# Shaping a nanobody against an archaeal UPF0147 protein

The target is the UPF0147 protein GQ566_00045, or possibly one domain of it, from an unclassified member of the Methanosarcinales. The site is a largely helical surface that mixes nonpolar, polar and charged side chains.

Target sequence: MMPMSIKETVEQCNIILDTILNDTSVPRNIRHAADEIKKNLSNENESISFRAATSLNILNKITNDPNMPMHTRTLVWNLASQFEMIAVEE

Starting nanobody: DVQLVESGGGLVHPGGSLRLSCAASGRTSSIHAMGWFRQAPGKDREFVAAILRKFGFTYYADSVQGRFTISRDNDKNSVYLQMNSLKPEDTAVYYCAAMTAAADPDTIGNYDYWGRGTQVTVSS

Modelled complex:
Amino acid sequence: MMPMSIKETVEQCNIILDTILNDTSVPRNIRHAADEIKKNLSNENESISFRAATSLNILNKITNDPNMPMHTRTLVWNLASQFEMIAVEE
Amino acid sequence: DVQLVESGGGLVHPGGSLRLSCAASGRTSSIHAMGWFRQAPGKDREFVAAILRKFGFTYYADSVQGRFTISRDNDKNSVYLQMNSLKPEDTAVYYCAAMTAAADPDTIGNYDYWGRGTQVTVSS
């Protein structure tokens, strides 16, 4: 496991978000949340820590969705893990 | 360092329920996620469930989805595994584990600290 820069971490998160957005088996509300997070991460008017914390709040809205596919839950876990680390580090 | 202590294992009939507990002590602020693995006799240790400590997001193995629930109590530095609808194939030693860096939840090598395990036996 290698430490990654914040820039590299955000790039990885965007790849994960695109994977969710492009997967038509994922319910629309979950794909909408992924789109909101992408927009939030692009908001250069806010610190990266603030963007990560806000993105966690968006993920929280979909945490209990019983229709989330297992593959998508793995992706959401990885997003949440990265955002938790970024939100604490700043 | 982090120490993990499991409890709550035992003998139960098929269809029954058990609740496992894992208490963490030491440098618990370093814990990013906690999870459960299990090892049946003669088999490799396999992933069961995990939970992010701060966010509380959960992840389950396919074989236990819908039957097991992982939860946490951060005030007690503890995680729990509620096991319902138990089957003989759930028989195993259950290990609590802790991860300090962001990583995939189902990969044994990503967990830095381990408990000694608690035996769960599902038998008539």

Numbering runs sequentially along each chain, without an antibody numbering scheme. The nanobody begins with CDR2 against the target stretch from L56 to V88, CDR1 at target S81, and CDR3 at target W77 and N78. Each round makes swaps in the working design, the best nanobody so far, and is compared with it. All structures and binding effects here are computed; none has been measured.

## 1. What does Y59G/D104F do?

Y59 in CDR2 lies against target M70, R73, T74 and W77 and hydrogen-bonds to T74. D104 in CDR3 hydrogen-bonds to target N78. The modelled interface deteriorates sharply, and no reliable placement emerges. Removing the broad tyrosine ring may be costly, but either swap could be responsible.

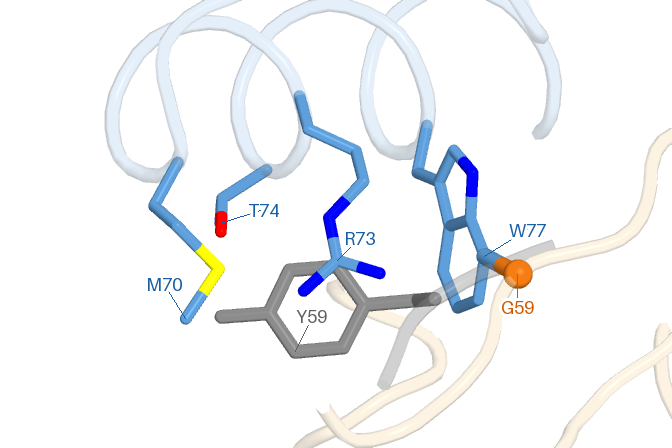
Y59G beside target M70, R73, T74 and W77, with the old side chain gray, the new residue orange and target residues blue. These views use one predicted model apiece and draw its polar contacts as dashes; the text follows the consensus of the predictions, so the two can differ.

## 2. How does F57Y/P105W fare?

F57 in CDR2 contacts target T63, R73, V76 and W77, and P105 in CDR3 also rests on W77. The pair is predicted to be highly damaging, leaving the binding mode uncertain. Both side chains grow, so crowding around W77 is plausible.

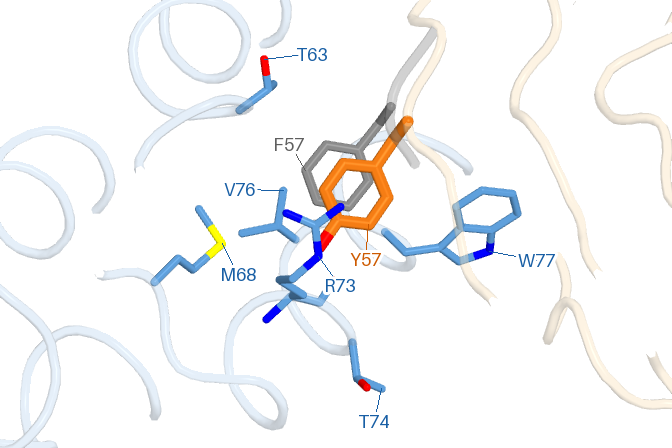
F57Y near target T63, R73, V76 and W77.

## 3. What follows from F55L/G56N/F57S?

In CDR2, F55 covers target L56, L59, N60, A80 and E84, G56 grazes E84, and F57 reaches target T63, R73, V76 and W77. The variant underperforms badly in silico and cannot be placed with confidence. Losing both rings probably strips away too much nonpolar surface.

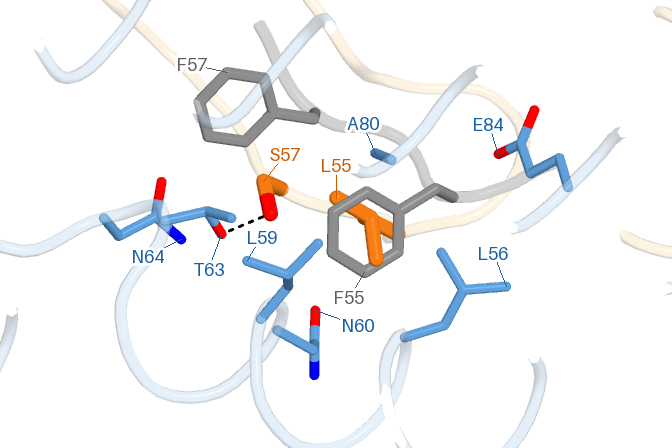
F55L and F57S near target L56, L59, N60, T63 and E84.

## 4. And F55L/F57V/A103I?

The same phenylalanines change, along with CDR3's A103, whose backbone hydrogen-bonds to target W77. Predicted affinity decreases. Binder L55 keeps target L56 and E84, V57 reaches only target A80, and I103 retains the backbone bond. A new salt bridge from framework D62 to target R73 apparently cannot offset the thinner packing.

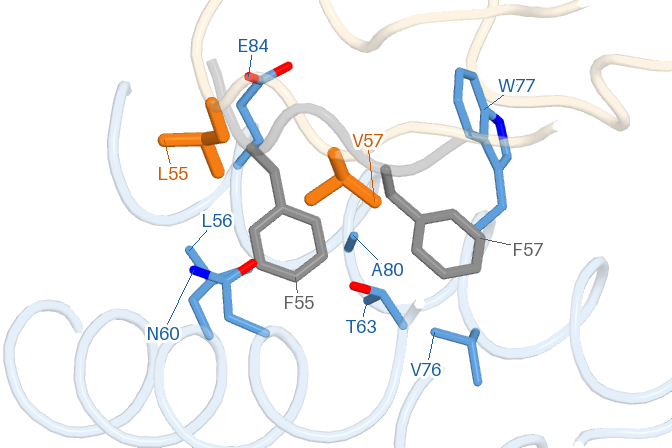
F55L and F57V near target L56, T63, W77, A80 and E84.

## 5. What happens with Y59S/D104W?

Y59 spans target M70, R73, T74 and W77, while D104 bonds to target N78. The combination is predicted to be neutral, and the working design stays. Binder S59 keeps only W77, but W104 spreads over target I16, T74, L75 and N78. The new tryptophan surface may repay what the tyrosine gives up.

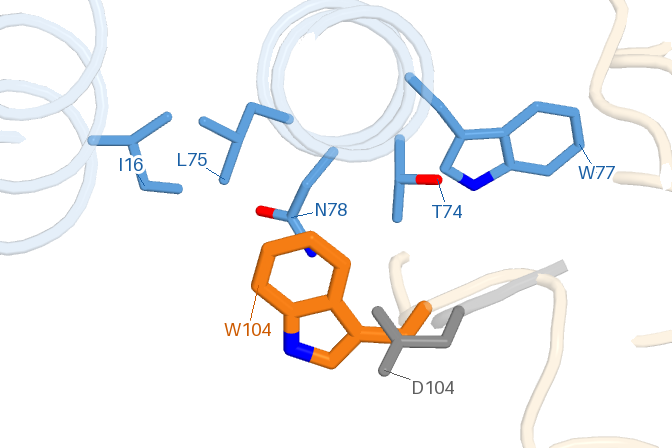
D104W beside target I16, T74, L75 and N78.

## 6. What is the effect of A33F?

A33 in CDR1 sits against target W77. This single swap is predicted to be strongly deleterious, with no dependable complex. The alanine probably fills a gap too tight for a phenyl ring.

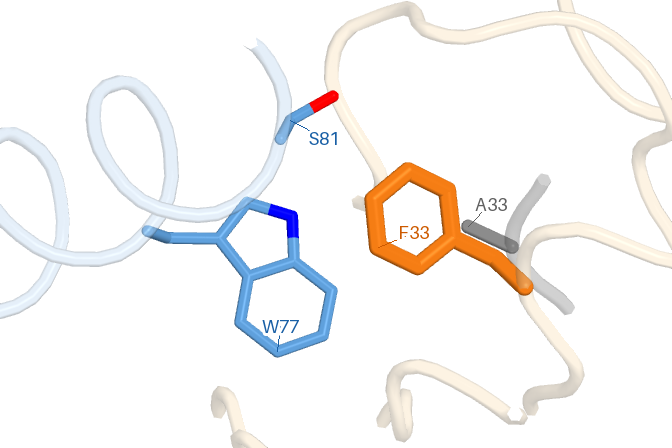
A33F beside target W77 and S81.

## 7. Where does L52F/F57Y/D104M lead?

L52 in CDR2 nestles among target W77, A80, S81 and E84. F57 also meets W77, and D104 bonds to target N78. The modelled interface deteriorates severely, and the nanobody's position is unresolved. Extra bulk near W77 is a possible cause. F57Y recurs from round 2 but is never tested alone.

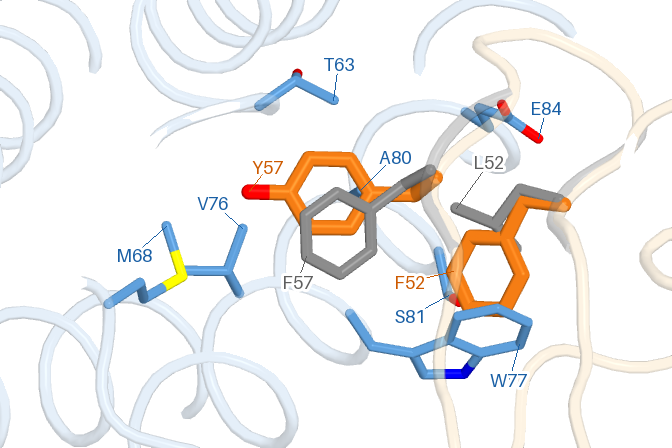
F57Y and L52F, overlaid on the earlier design's pose, near target T63, V76, W77, A80 and S81.

## 8. What comes of R53Q/K54L/F55R?

In CDR2, R53 has no lasting target contact, K54 leans on target E84 and V88, and F55 covers the patch from target L56 to E84. Predicted affinity increases, and this becomes the working design.

Binder L54 keeps both partners and adds a backbone hydrogen bond to E84, which Q53 only brushes. R55 retains L56 and its own backbone bond to E84, and hydrogen-bonds to target N57. F57 shifts from target V76 and W77 toward L56 and N60. Arginine's greasy stem and polar tip plausibly suit this mixed surface, though the swaps share the credit.

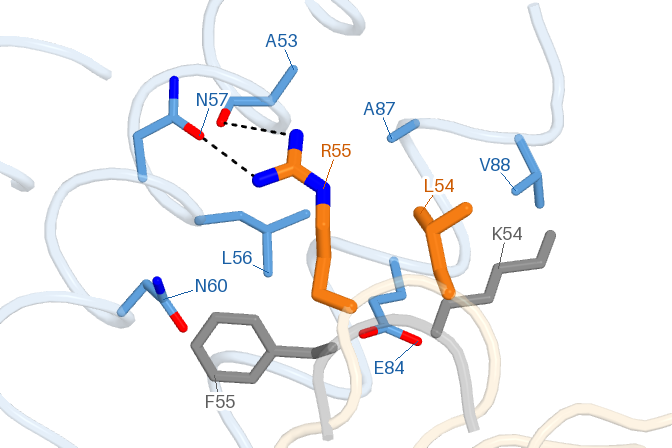
F55R and K54L near target L56, N57, E84 and V88.

## 9. How does I51T/L54S/A102V compare?

I51 in CDR2 skims target W77, L54 contacts target E84 and V88, and A102 in CDR3 meets target S81. Predicted affinity decreases steeply. Binder S54 keeps the backbone bond to E84 but loses V88, and F57 slips back from target L56 and N60. Serine may be too short for this nonpolar contact, although the other swaps could contribute.

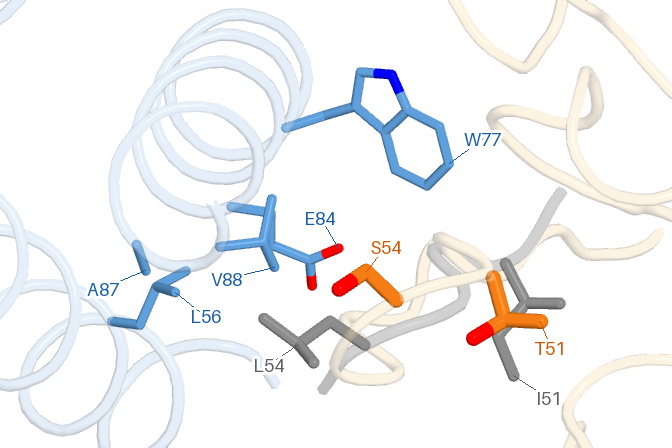
L54S and I51T near target W77, E84 and V88.

## 10. What about H32M/A50F/A103F?

H32 in CDR1 hydrogen-bonds to target S81 and touches M85. A50 in CDR2 abuts target W77, to which A103's backbone bonds. The set is predicted to be very damaging, and no trustworthy arrangement is found. The new rings may crowd W77, while methionine cannot reproduce histidine's hydrogen bonding.

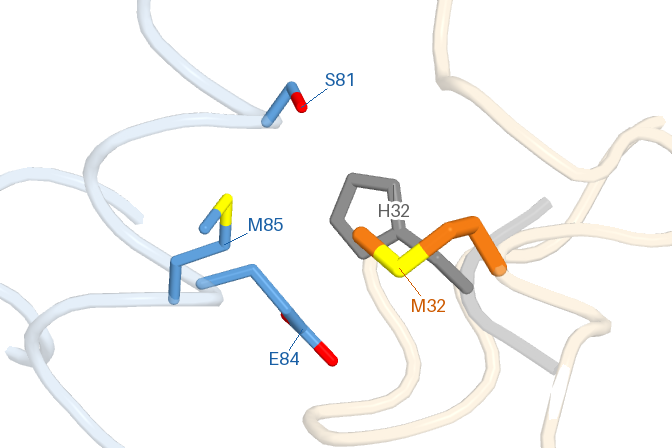
H32M beside target S81, E84 and M85.

## 11. What does L54I change?

L54 rests on target E84 and V88, with a backbone bond to E84. Its isomer underperforms by a wide margin in silico. Isoleucine keeps both side-chain contacts but loses the bond. Branching next to the backbone may disturb the loop's fit.

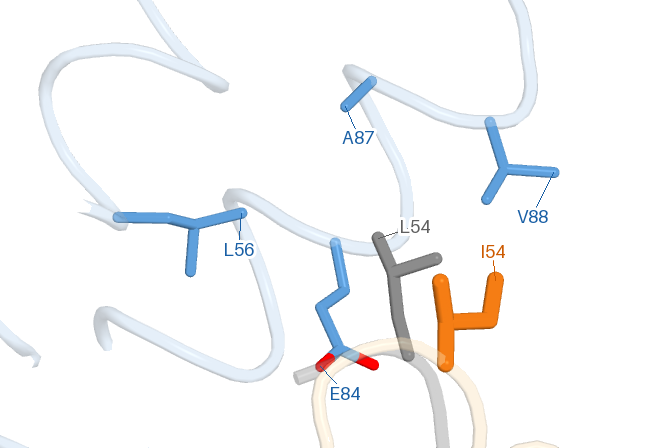
L54I beside target E84, A87 and V88.

## 12. How does I51L/G56R turn out?

I51 only grazes target W77, and G56 only grazes target E84. The pair is predicted to be deleterious. The new residues remain just as marginal, while binder L54 loses target V88, suggesting an indirect change in loop shape.

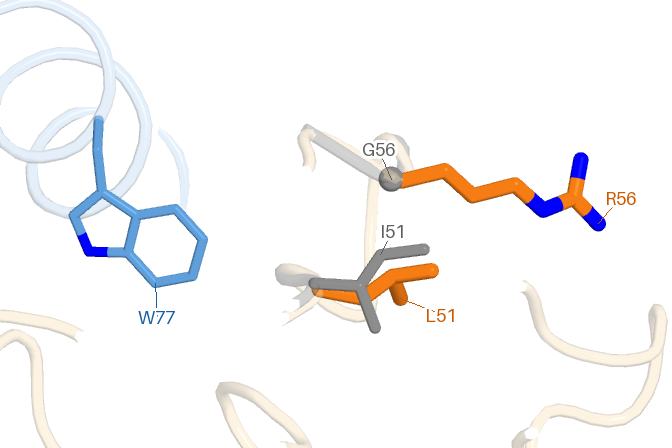
I51L and G56R, shown with target W77.

## 13. What results from R55V?

R55 lies along target L56 and E84 and hydrogen-bonds to N57. Predicted affinity decreases. Valine keeps L56 and the backbone bond to E84, but loses the N57 bond and the side-chain contact with E84. Binder L54 also leaves target V88. Length and a polar tip both seem useful here.

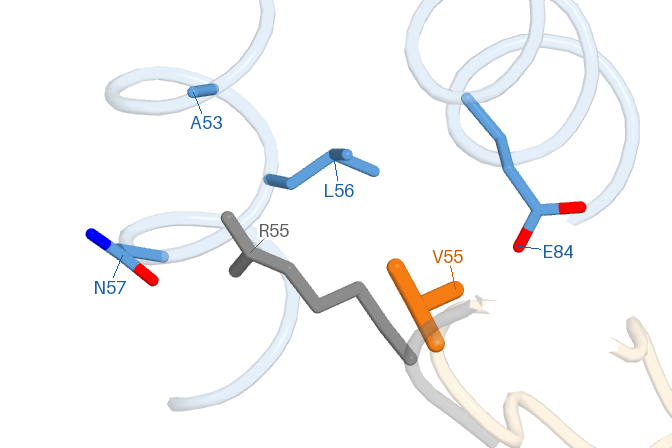
R55V near target A53, L56, N57 and E84.

## 14. What happens with L54R/R55S?

L54 contacts target E84 and V88, while R55 reaches target L56, N57 and E84. The modelled interface deteriorates. Binder R54 keeps its partners but not the backbone bond. S55 hydrogen-bonds to E84 yet misses L56 and N57, and F57 withdraws from target L56, L59 and N60. Moving the arginine along the loop apparently does not replace its reach from position 55.

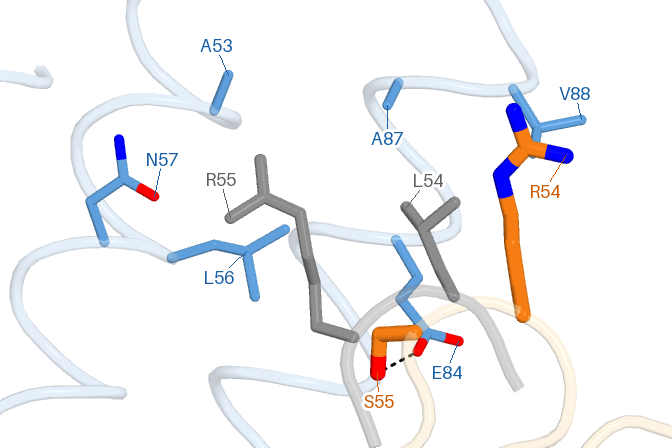
R55S and L54R near target L56, N57, E84 and V88.

## 15. And L52M/G56Y/T58V?

L52 sits among target W77, A80, S81 and E84, while G56 and T58 lightly touch E84 and W77, respectively. The trio is predicted to be severely damaging. Binder M52 loses E84, Y56 merely skims target N60 and T63, and V58 stays peripheral. Binder L54 loses both its backbone bond and target V88, again suggesting a distorted CDR2.

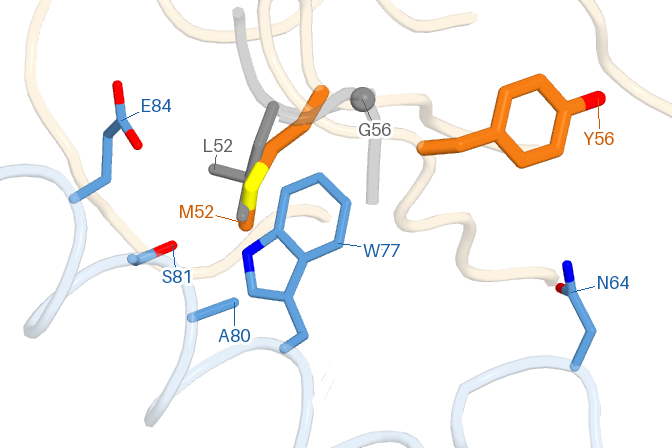
L52M and G56Y near target N64, W77, A80, S81 and E84.

## 16. What does A101R/N110D do?

Neither CDR3 residue has a persistent target contact. The pair is predicted to be advantageous and joins the working design. Binder R101 brushes target M85, D110 stays out of contact, and framework D62 now meets target M70. These modest changes do not clearly explain the gain.

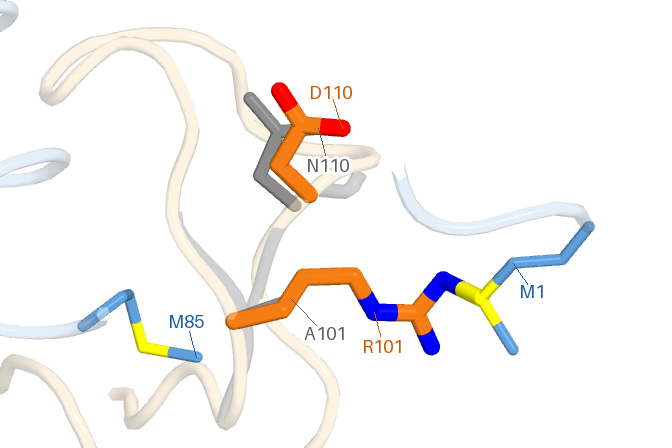
A101R and N110D, shown with target M1 and M85.

## 17. How does H32Y/A103V fare?

H32 bonds to target S81 and touches M85, and A103's backbone bonds to target W77. The variant underperforms heavily in silico, with no credible docking. Both residues become bulkier and may not fit against the helix. As in round 10, their effects cannot be separated.

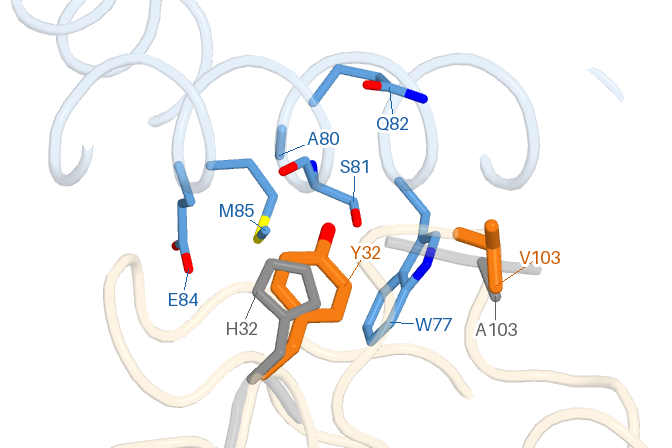
H32Y and A103V, overlaid on the earlier design's pose, near target W77, S81, E84 and M85.

## 18. What is the effect of D104P?

D104 hydrogen-bonds to target N78. The swap is predicted to be beneficial and is kept. Proline gives up that bond and only skims target W77 and N78. Elsewhere, binder H32 gains contact with target E84, and R55 bonds to the backbone of target A53. Proline may stiffen CDR3 in a helpful shape.

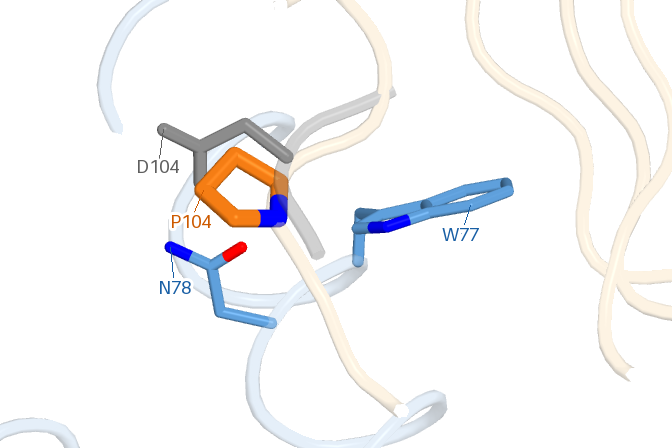
D104P beside target W77 and N78.

## What this target wants

The best design overall carries R53Q/K54L/F55R/A101R/D104P/N110D. It far outperforms the starting nanobody in silico, with a confidently modelled interface.

Final nanobody: DVQLVESGGGLVHPGGSLRLSCAASGRTSSIHAMGWFRQAPGKDREFVAAILQLRGFTYYADSVQGRFTISRDNDKNSVYLQMNSLKPEDTAVYYCAAMTRAAPPDTIGDYDYWGRGTQVTVSS

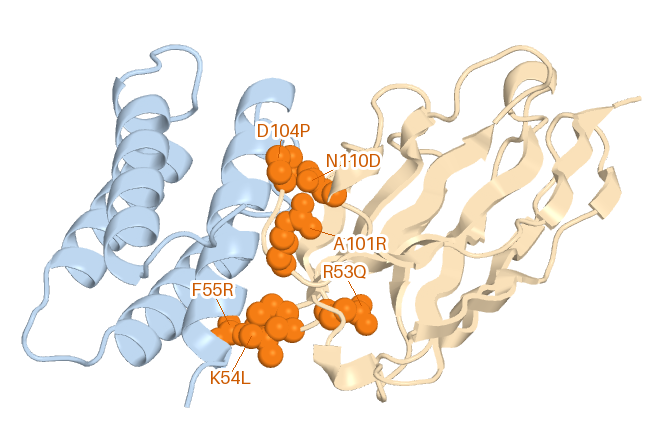
The final complex, with the target pale blue, the binder pale orange and side chains that differ from the start as orange spheres.

The predictions favor a close fit around target W77, supplied by binder A33, A50, L52, Y59, P105 and the backbone of A103. Position 33 should stay small. Enlarging 50, 52, 103 or 105 also looks risky, though that evidence comes from combined swaps.

Along the neighboring helical surface, they favor H32 hydrogen-bonding to target S81, and leucine at 54 touching target V88 while its backbone bonds to E84. Position 55 suits a long, polar-tipped arginine reaching target L56 and N57, and F57 supplies a nonpolar ring against target L56, L59, N60, T63 and A80. In CDR3, proline is preferred to aspartate at 104, alongside the R101/D110 pair.

The changes to avoid, by these predictions, are a ring at 33, isoleucine at 54 and short side chains at 55, with more tentative warnings against replacing H32, G56 or F57.